Target, a polyketide cyclase / dehydrase and lipid transport protein from Mycobacterium aquaticum (possibly one domain of it): MIEIGSRKRNLPAPPHVVFHDLVSPRSAGVRSWLHLLDDEVAPDVLERQESGHVVWSSLWPRRVDARITFELRQGGPGGGTDLRWTLTVDEPAPDESLTGHMRKRINTLIHAKLRYTYGQ

Starting antibody Fv: VH: EVQLQQSGPELVRPGASMKISCKASGYDLDDVIINWVKQSHGKNLEWIGLINPYYDWDSYNQKFKGKATLTVDKSSSTAYMELLSLTSEDSAVYYCARREESPDPFVGFRYWGQGTTLTVSS VL: QAVVTQESALTTSPGETVTLTCRSSTGAVDDDDLANWVQEKPDHLFTGLIGGTSNRAPGVPARFSGSLIGDKAALTITGAQTEDEAIYFCALNLENLWVFGGGTKLTVL

The two are predicted to dock like this:
Amino acid sequence: MIEIGSRKRNLPAPPHVVFHDLVSPRSAGVRSWLHLLDDEVAPDVLERQESGHVVWSSLWPRRVDARITFELRQGGPGGGTDLRWTLTVDEPAPDESLTGHMRKRINTLIHAKLRYTYGQ
Amino acid sequence: EVQLQQSGPELVRPGASMKISCKASGYDLDDVIINWVKQSHGKNLEWIGLINPYYDWDSYNQKFKGKATLTVDKSSSTAYMELLSLTSEDSAVYYCARREESPDPFVGFRYWGQGTTLTVSS
Amino acid sequence: QAVVTQESALTTSPGETVTLTCRSSTGAVDDDDLANWVQEKPDHLFTGLIGGTSNRAPGVPARFSGSLIGDKAALTITGAQTEDEAIYFCALNLENLWVFGGGTKLTVL
């Protein structure tokens, strides 16, 4: 497994709220946020820890080996959750175009769509 | 069509508390996020916080923790902000504001109430 | 404490293009800062124009556009009109704190 992307940003919601959303993502209904593309599939939750660790299976049938690891920590004085996502794949890595797409999709789902449901 | 109606102007003495109301009309607000903003000296805007009814959660600017308390009465579609231990520095115009609720609601301060003028004077 | 800085005042004429800017003390403004532009007209008449850097709200005239220019968020009014005379605030979401700029008074003469 090799890392092909990672990003850390603060989300305004507390860790238990973010954790619940990551283990039970909503693709439809009120405050839905997991809006997948036609070539994407819903992830399975492969690992979870109440201490703020969640692992998703791949969103991409073209790279079923991809894994998305979420690490959650209590935010600093401003509160919320410090969330790091890390994208890993088996060798060989995807080409630059697909790698860029995969990173952008995770950012859109987490740091736009999910973040928006928290009111930011 | 979206309208936010705030309670009227208030003149209060130092040390008092007060509650400003913000009533939405014409639709369901159970899941609508309401922001609160302070305008000082007729110009400077400060974000106070927001309340998110879907998650039963509020978020505050650290500066206003202990000063402001945000609540929602879903049955009346009314948001409230209570201000405590008032001083002359709390004299300002206060607004509620909500975001645009389209598929991609990026305009976070689309609709504003008319404002509530608070004067704290001896 | 983060500070958001705007021009204090700008003067333009009907039909001219004018650009207002919004700078963050914490670094370059990017799309994750969710730049919002709000218009205040006399007697506390506030409305949001743009959010998420460039997304114009429904019903806002097409002459208003938002962008990133260098390290700043920008509001451009292409073909300013006399009714555009107002105070324009930007707001940035910096570490989940909304921070408003000081506002730009736009005069259209």

The site spans the target's strand from Arg7 to Leu11, the following Pro12–Pro14 loop, a patch including Asp21, Arg26 and Arg31, and the C-terminal helix and tail, ending at Gln120. Antibody residues carry H: (heavy) or L: (light) and are numbered sequentially along each chain; target residues have no prefix.

All structures and effects on binding here are computed, not measured. Each step is compared with the incumbent, the best design so far.

## Step 1

H:Ile33Pro with H:Trp57Phe. Predicted verdict: gain. In CDR-H1, proline keeps isoleucine's contact with Gly119 but leaves Arg31. In CDR-H2, phenylalanine covers the same Pro12, Ala13, Pro14 and Tyr118 as tryptophan, so one ring appears sufficient for this nonpolar patch. The pair becomes the incumbent.

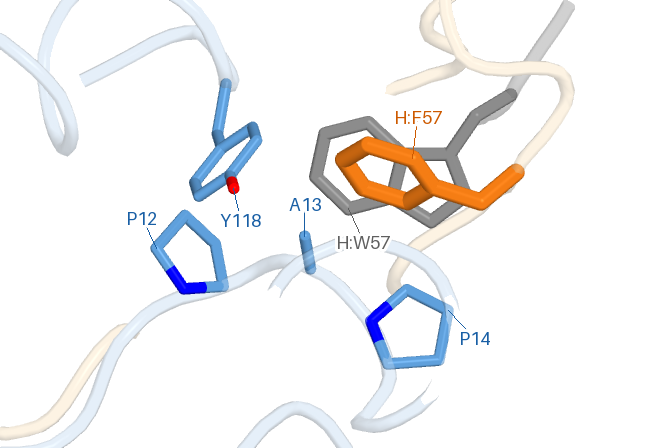
H:Trp57Phe beside Pro12, Ala13, Pro14 and Tyr118, with the old side chain gray, the new one orange and target residues blue. Dashes in these pictures mark polar contacts in a single prediction; some don't hold up in repeat predictions, and the text doesn't count them.

## Step 2

H:Tyr55Arg with H:Asp104Leu seems to hurt predicted binding badly. The CDR-H2 tyrosine lies against Val17, Thr117 and Tyr118 and hydrogen-bonds to Asp21, Arg26 and Thr117. Arginine forms a salt bridge with Asp21 but loses Val17 and Arg26. In CDR-H3, leucine trades a salt bridge with Lys113 for contact with Tyr116. Either swap could be responsible.

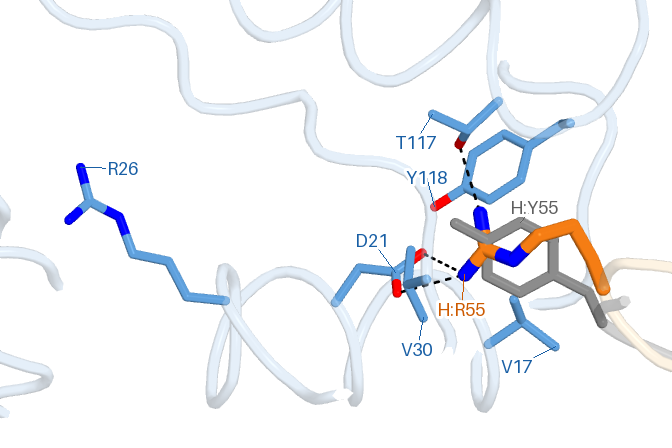
H:Tyr55Arg among Val17, Asp21, Arg26, Val30, Thr117 and Tyr118.

## Step 3

H:Asp104Ser is predicted to be detrimental to binding. The Lys113 salt bridge disappears, and the short, neutral serine finds no lasting partner. With only one swap involved, this suggests that the negative charge is useful here.

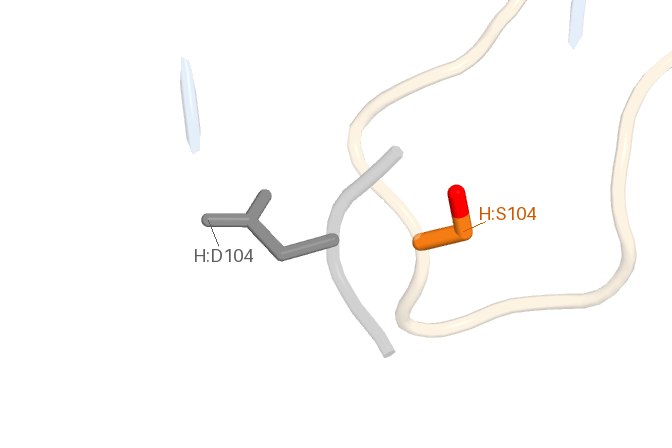
H:Asp104Ser, with the old binder laid onto the new pose and no target residue near enough to draw.

## Step 4

The H:Tyr55Thr, L:Asn96Leu variant is modelled as severely impaired. Threonine touches Ala13 and Tyr118 but makes none of tyrosine's three hydrogen bonds. In CDR-L3, leucine still rests on Asn10, Leu11 and Pro12, but its side chain cannot bond to the Leu11 backbone as asparagine does. Both swaps remove polar anchors, a plausible cause.

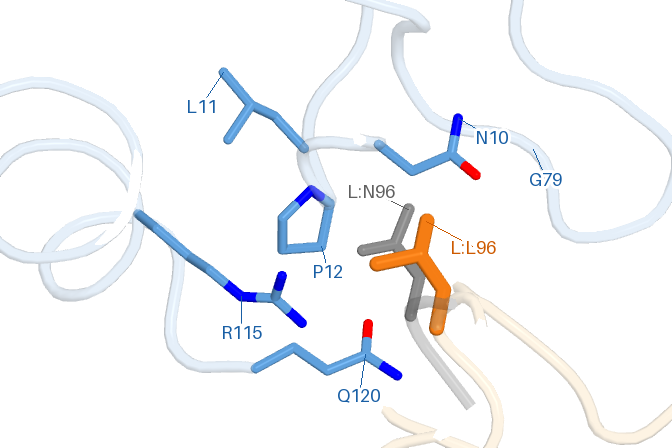
L:Asn96Leu near Asn10, Leu11, Pro12 and Gln120.

## Step 5

Annotation for L:Asp32Ser: expected to be strongly affinity-reducing. This CDR-L1 aspartate pairs with both Arg7 and Arg9. Serine hydrogen-bonds to Arg9 and touches His111, but a neutral hydroxyl is probably a poor substitute for a carboxylate beside two positive charges.

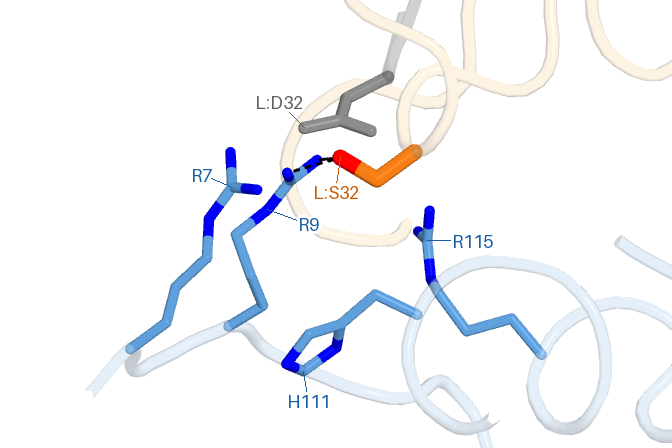
L:Asp32Ser with Arg7, Arg9, His111 and Arg115.

## Step 6

H:Val32Gln with H:Arg99Ile. Computed verdict: gain. Position H:32 only grazes Arg31, before and after. In CDR-H3, arginine bonds to the Tyr116 backbone but sits near the like-charged Arg31; isoleucine gives up that bond and nestles against Tyr116 and Gly119. Relief of repulsion is a plausible reason, though neither swap is tested alone. Both are carried forward.

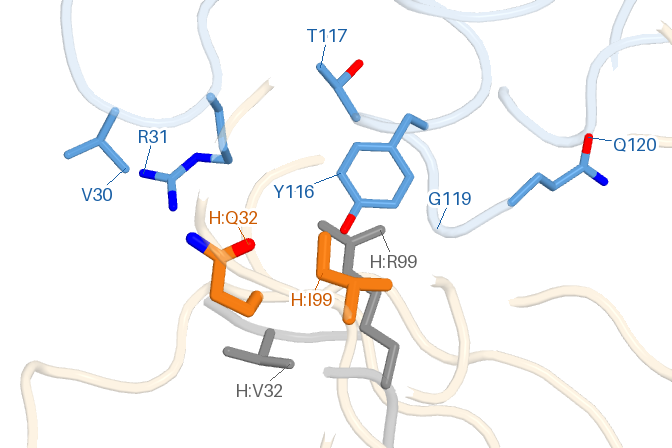
H:Arg99Ile and H:Val32Gln near Arg31, Tyr116 and Gly119.

## Step 7

H:Pro33Ile, a reversion, seems to hurt modelled binding. Both residues touch Gly119, so local contacts do not explain the result. Farther off, L:Asp30 and L:Asp32 each lose a contact with Arg7. Proline's rigid ring may help set the loop's shape, and it stays.

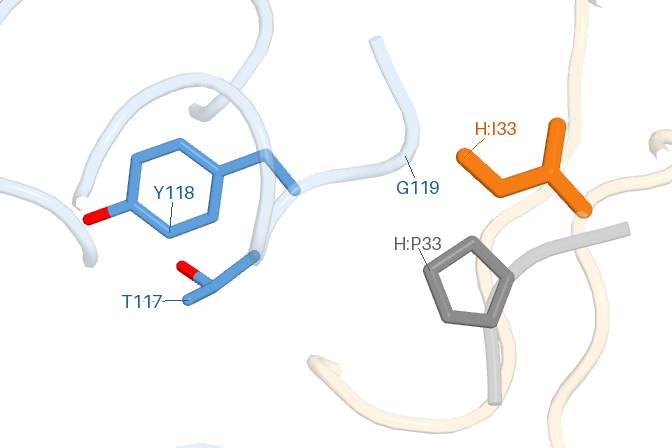
H:Pro33Ile beside Thr117, Tyr118 and Gly119.

## Step 8

H:Ser102Trp is predicted to weaken binding. Serine only brushes Tyr116, and tryptophan makes no stable contact. Its CDR-H3 neighbours suffer: H:Ile99 and H:Glu100 lose Tyr116, and H:Asp104 loses Lys113. The added bulk probably disturbs the loop.

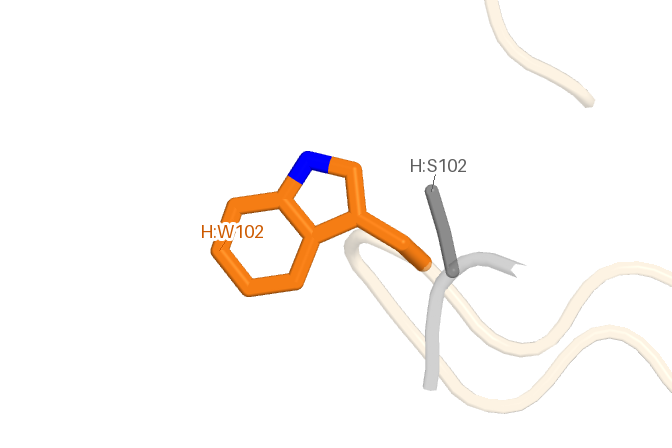
H:Ser102Trp, with the old binder laid onto the new pose and no target residue within drawing range.

## Step 9

Binding-wise, the H:Asp104Trp, L:Asp32Trp variant is predicted to be impaired. The heavy-chain tryptophan loses Lys113 and finds no replacement. The light-chain one spreads over Arg9, Asn107, His111 and Ala112 but forfeits the salt bridges to Arg7 and Arg9. Added surface apparently fails to repay the lost charge pairs.

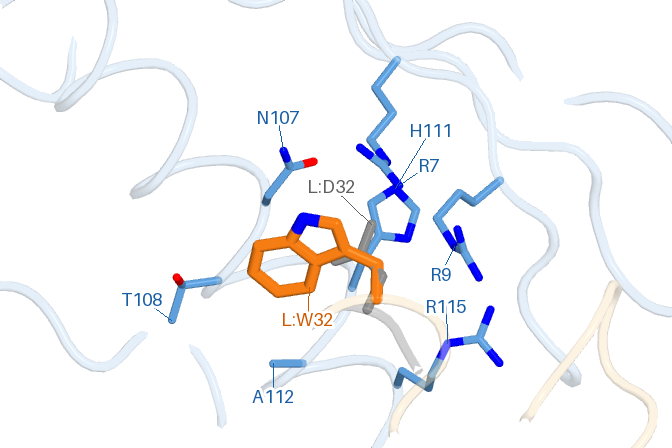
L:Asp32Trp among Arg7, Arg9, Asn107, His111 and Ala112.

## Step 10

Annotation for H:Tyr55Arg with L:Leu34Ile: sharply affinity-reducing in the prediction. Arginine again pairs with Asp21 and loses the bond to Arg26, whose charge it shares. In CDR-L1, isoleucine keeps Arg115 but exchanges Ala112 and Gln120 for Tyr116. The antibody also moves on the target, which makes blame hard to assign.

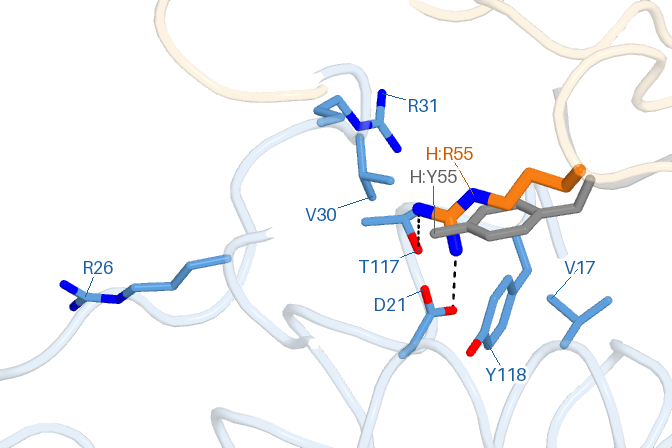
H:Tyr55Arg with Val17, Asp21, Arg26, Thr117 and Tyr118.

## Step 11

L:Asn96Ser. Predicted verdict: gain. Serine keeps the hydrogen bonds to Asn10 and Gln120 and the contact with Pro12, while its backbone also bonds to Gln120. Next door, L:Glu95 gains a bond to the Asn10 backbone. A smaller polar side chain may let CDR-L3 settle better against the strand. This variant becomes the incumbent.

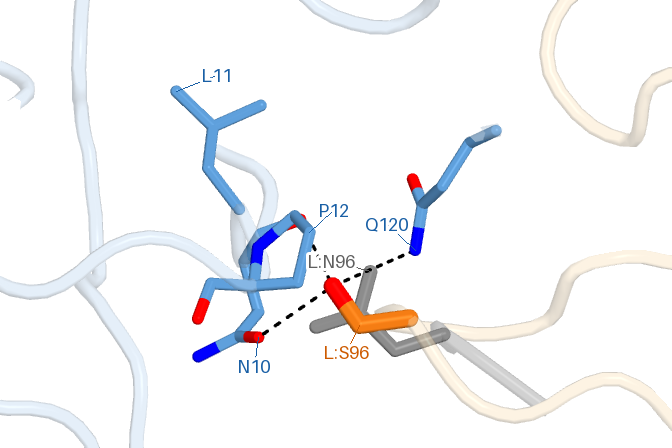
L:Asn96Ser beside Asn10, Leu11, Pro12 and Gln120.

## Step 12

H:Val107Met with L:Asn93Ile seems not to matter for predicted binding. Methionine touches Tyr116 as valine does. In CDR-L3, isoleucine replaces hydrogen bonds to Arg9 and Arg115 with packing against Arg115 and Gln120. Gains and losses may cancel, and the incumbent stays.

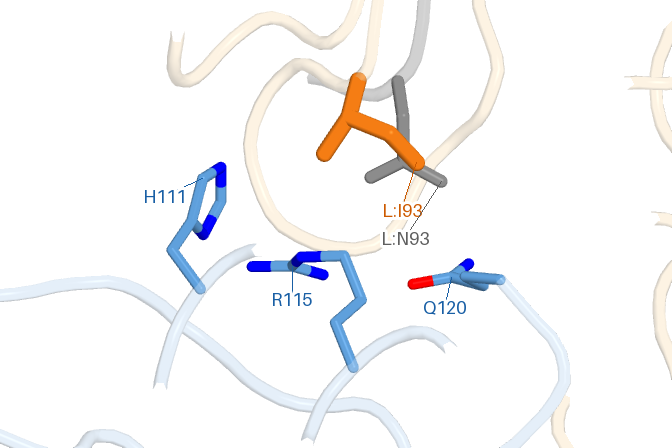
L:Asn93Ile near His111, Arg115 and Gln120.

## Step 13

H:Phe57Trp with L:Asn93Arg is predicted to be highly detrimental. Tryptophan keeps the Pro12–Pro14 loop but exchanges Tyr118 for Val17. Arginine bonds to Asn10 yet brings positive charge close to Arg115, a likely penalty. The antibody shifts, and H:Tyr55 loses its bond to Asp21.

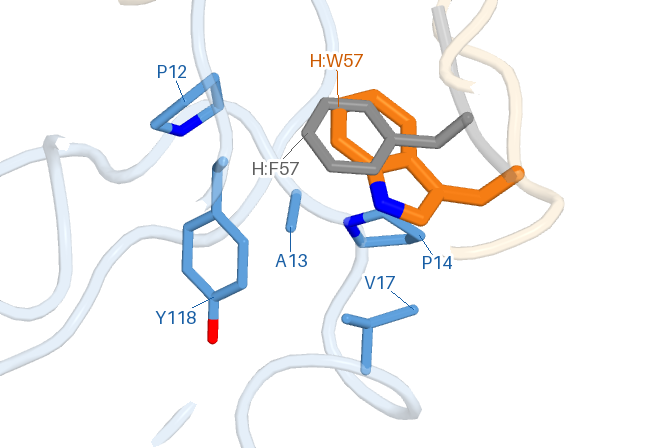
H:Phe57Trp against Pro12, Ala13, Pro14, Val17 and Tyr118.

## Step 14

The H:Tyr55Trp, H:Ile99His variant is computed to bind far less well. Tryptophan touches Val17, Arg26 and Tyr118 but makes none of tyrosine's hydrogen bonds, suggesting that an aromatic ring alone is insufficient. Histidine leaves Tyr116 and bonds to Gly119 and Gln120. The binding position changes, and the two effects cannot be separated.

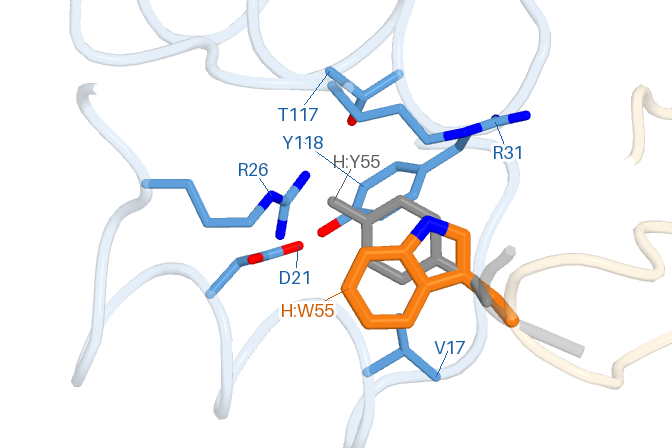
H:Tyr55Trp among Val17, Asp21, Arg26, Thr117 and Tyr118.

## Step 15

Annotation for H:Pro33Ser: expected to reduce affinity greatly. Proline rests on Arg31 and Gly119, whereas serine hydrogen-bonds to the backbone of Gly119 and Gln120. The complex rearranges, breaking the bonds from H:Asn52 to Thr117 and H:Tyr55 to Asp21. As with isoleucine, losing proline's rigidity may be the cause.

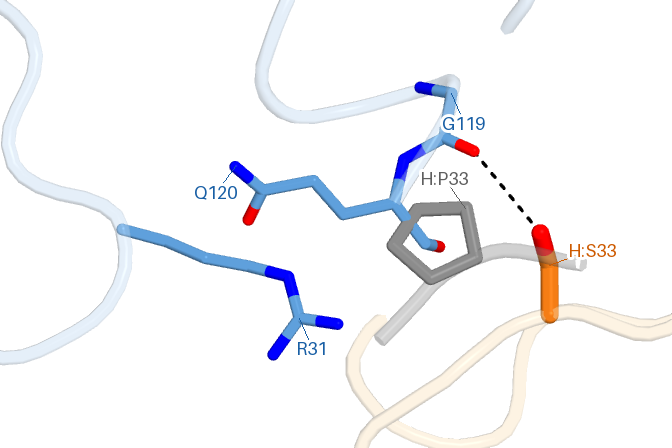
H:Pro33Ser with Arg31, Gly119 and Gln120.

## Step 16

H:Glu101Val with L:Asn93Gln. Modelled verdict: a large loss. In CDR-H3, valine touches Tyr116, Gly119 and Gln120 but lacks the backbone bond that H:Glu101 makes to Tyr116. Glutamine keeps Arg115 and loses Arg9. The antibody is displaced, with the same two CDR-H2 bonds broken; which swap drives this is unclear.

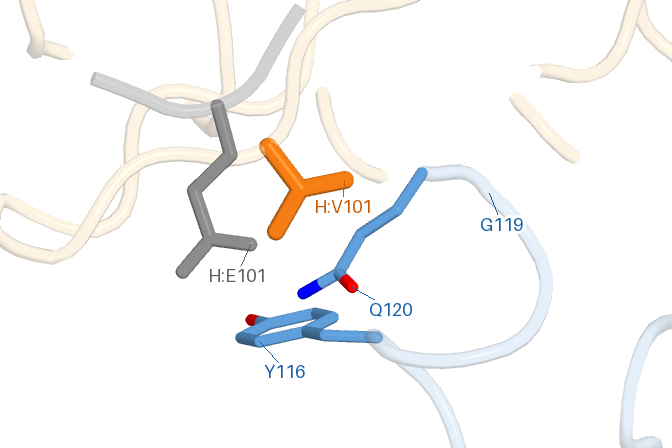
H:Glu101Val near Tyr116, Gly119 and Gln120, with the old binder laid onto the new pose.

## Step 17

H:Phe57Gly with L:Asn93Gln seems to hurt predicted binding severely. No reliable placement of the antibody emerges, so new contacts cannot be read. Glycine removes the ring covering Pro12, Ala13, Pro14 and Tyr118, a plausible cause, but the glutamine may contribute too.

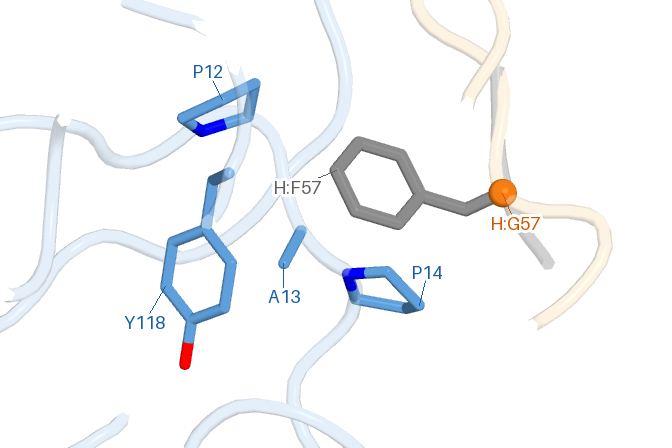
H:Phe57Gly, with the variant laid onto the earlier design's pose beside Pro12, Ala13, Pro14 and Tyr118.

## The resulting design

The best design overall comes from step 11: VH: EVQLQQSGPELVRPGASMKISCKASGYDLDDQPINWVKQSHGKNLEWIGLINPYYDFDSYNQKFKGKATLTVDKSSSTAYMELLSLTSEDSAVYYCARIEESPDPFVGFRYWGQGTTLTVSS VL: QAVVTQESALTTSPGETVTLTCRSSTGAVDDDDLANWVQEKPDHLFTGLIGGTSNRAPGVPARFSGSLIGDKAALTITGAQTEDEAIYFCALNLESLWVFGGGTKLTVL

It carries H:Val32Gln, H:Ile33Pro, H:Trp57Phe, H:Arg99Ile and L:Asn96Ser. It is predicted to bind far better than the start, with a confidently modelled interface in which H:Gln32 now hydrogen-bonds to Arg31.

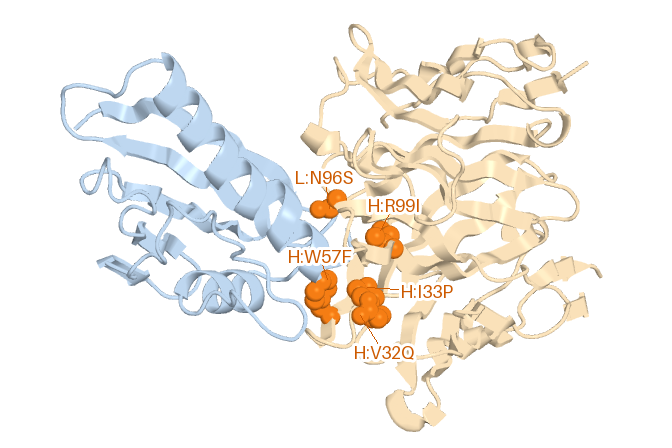
The final complex, with the target pale blue, the binder pale orange and side chains that differ from the start as orange spheres.

## What this target wants

The predictions favor acidic side chains facing the target's positive charges. L:Asp32, flanked by L:Asp30 and L:Asp33, meets Arg7 and Arg9. Aspartate is also preferred at H:104, although its Lys113 salt bridge is absent from the final model.

In CDR-H2, they favor tyrosine at H:55, combining nonpolar packing with hydrogen bonds to Asp21, Arg26 and Thr117, and phenylalanine at H:57 over Pro12–Pro14 and Tyr118. Every replacement at these positions comes with a second swap, so this evidence is less direct. Around the C-terminal tail, the favored residues are a rigid proline at H:33, a small polar serine at L:96 and, more tentatively, a nonpolar isoleucine at H:99.

The predictions argue against placing arginine near the target's arginines, putting tryptophan at H:102 or H:104, and accepting new contacts that pull CDR-H2 away from Asp21 and Thr117.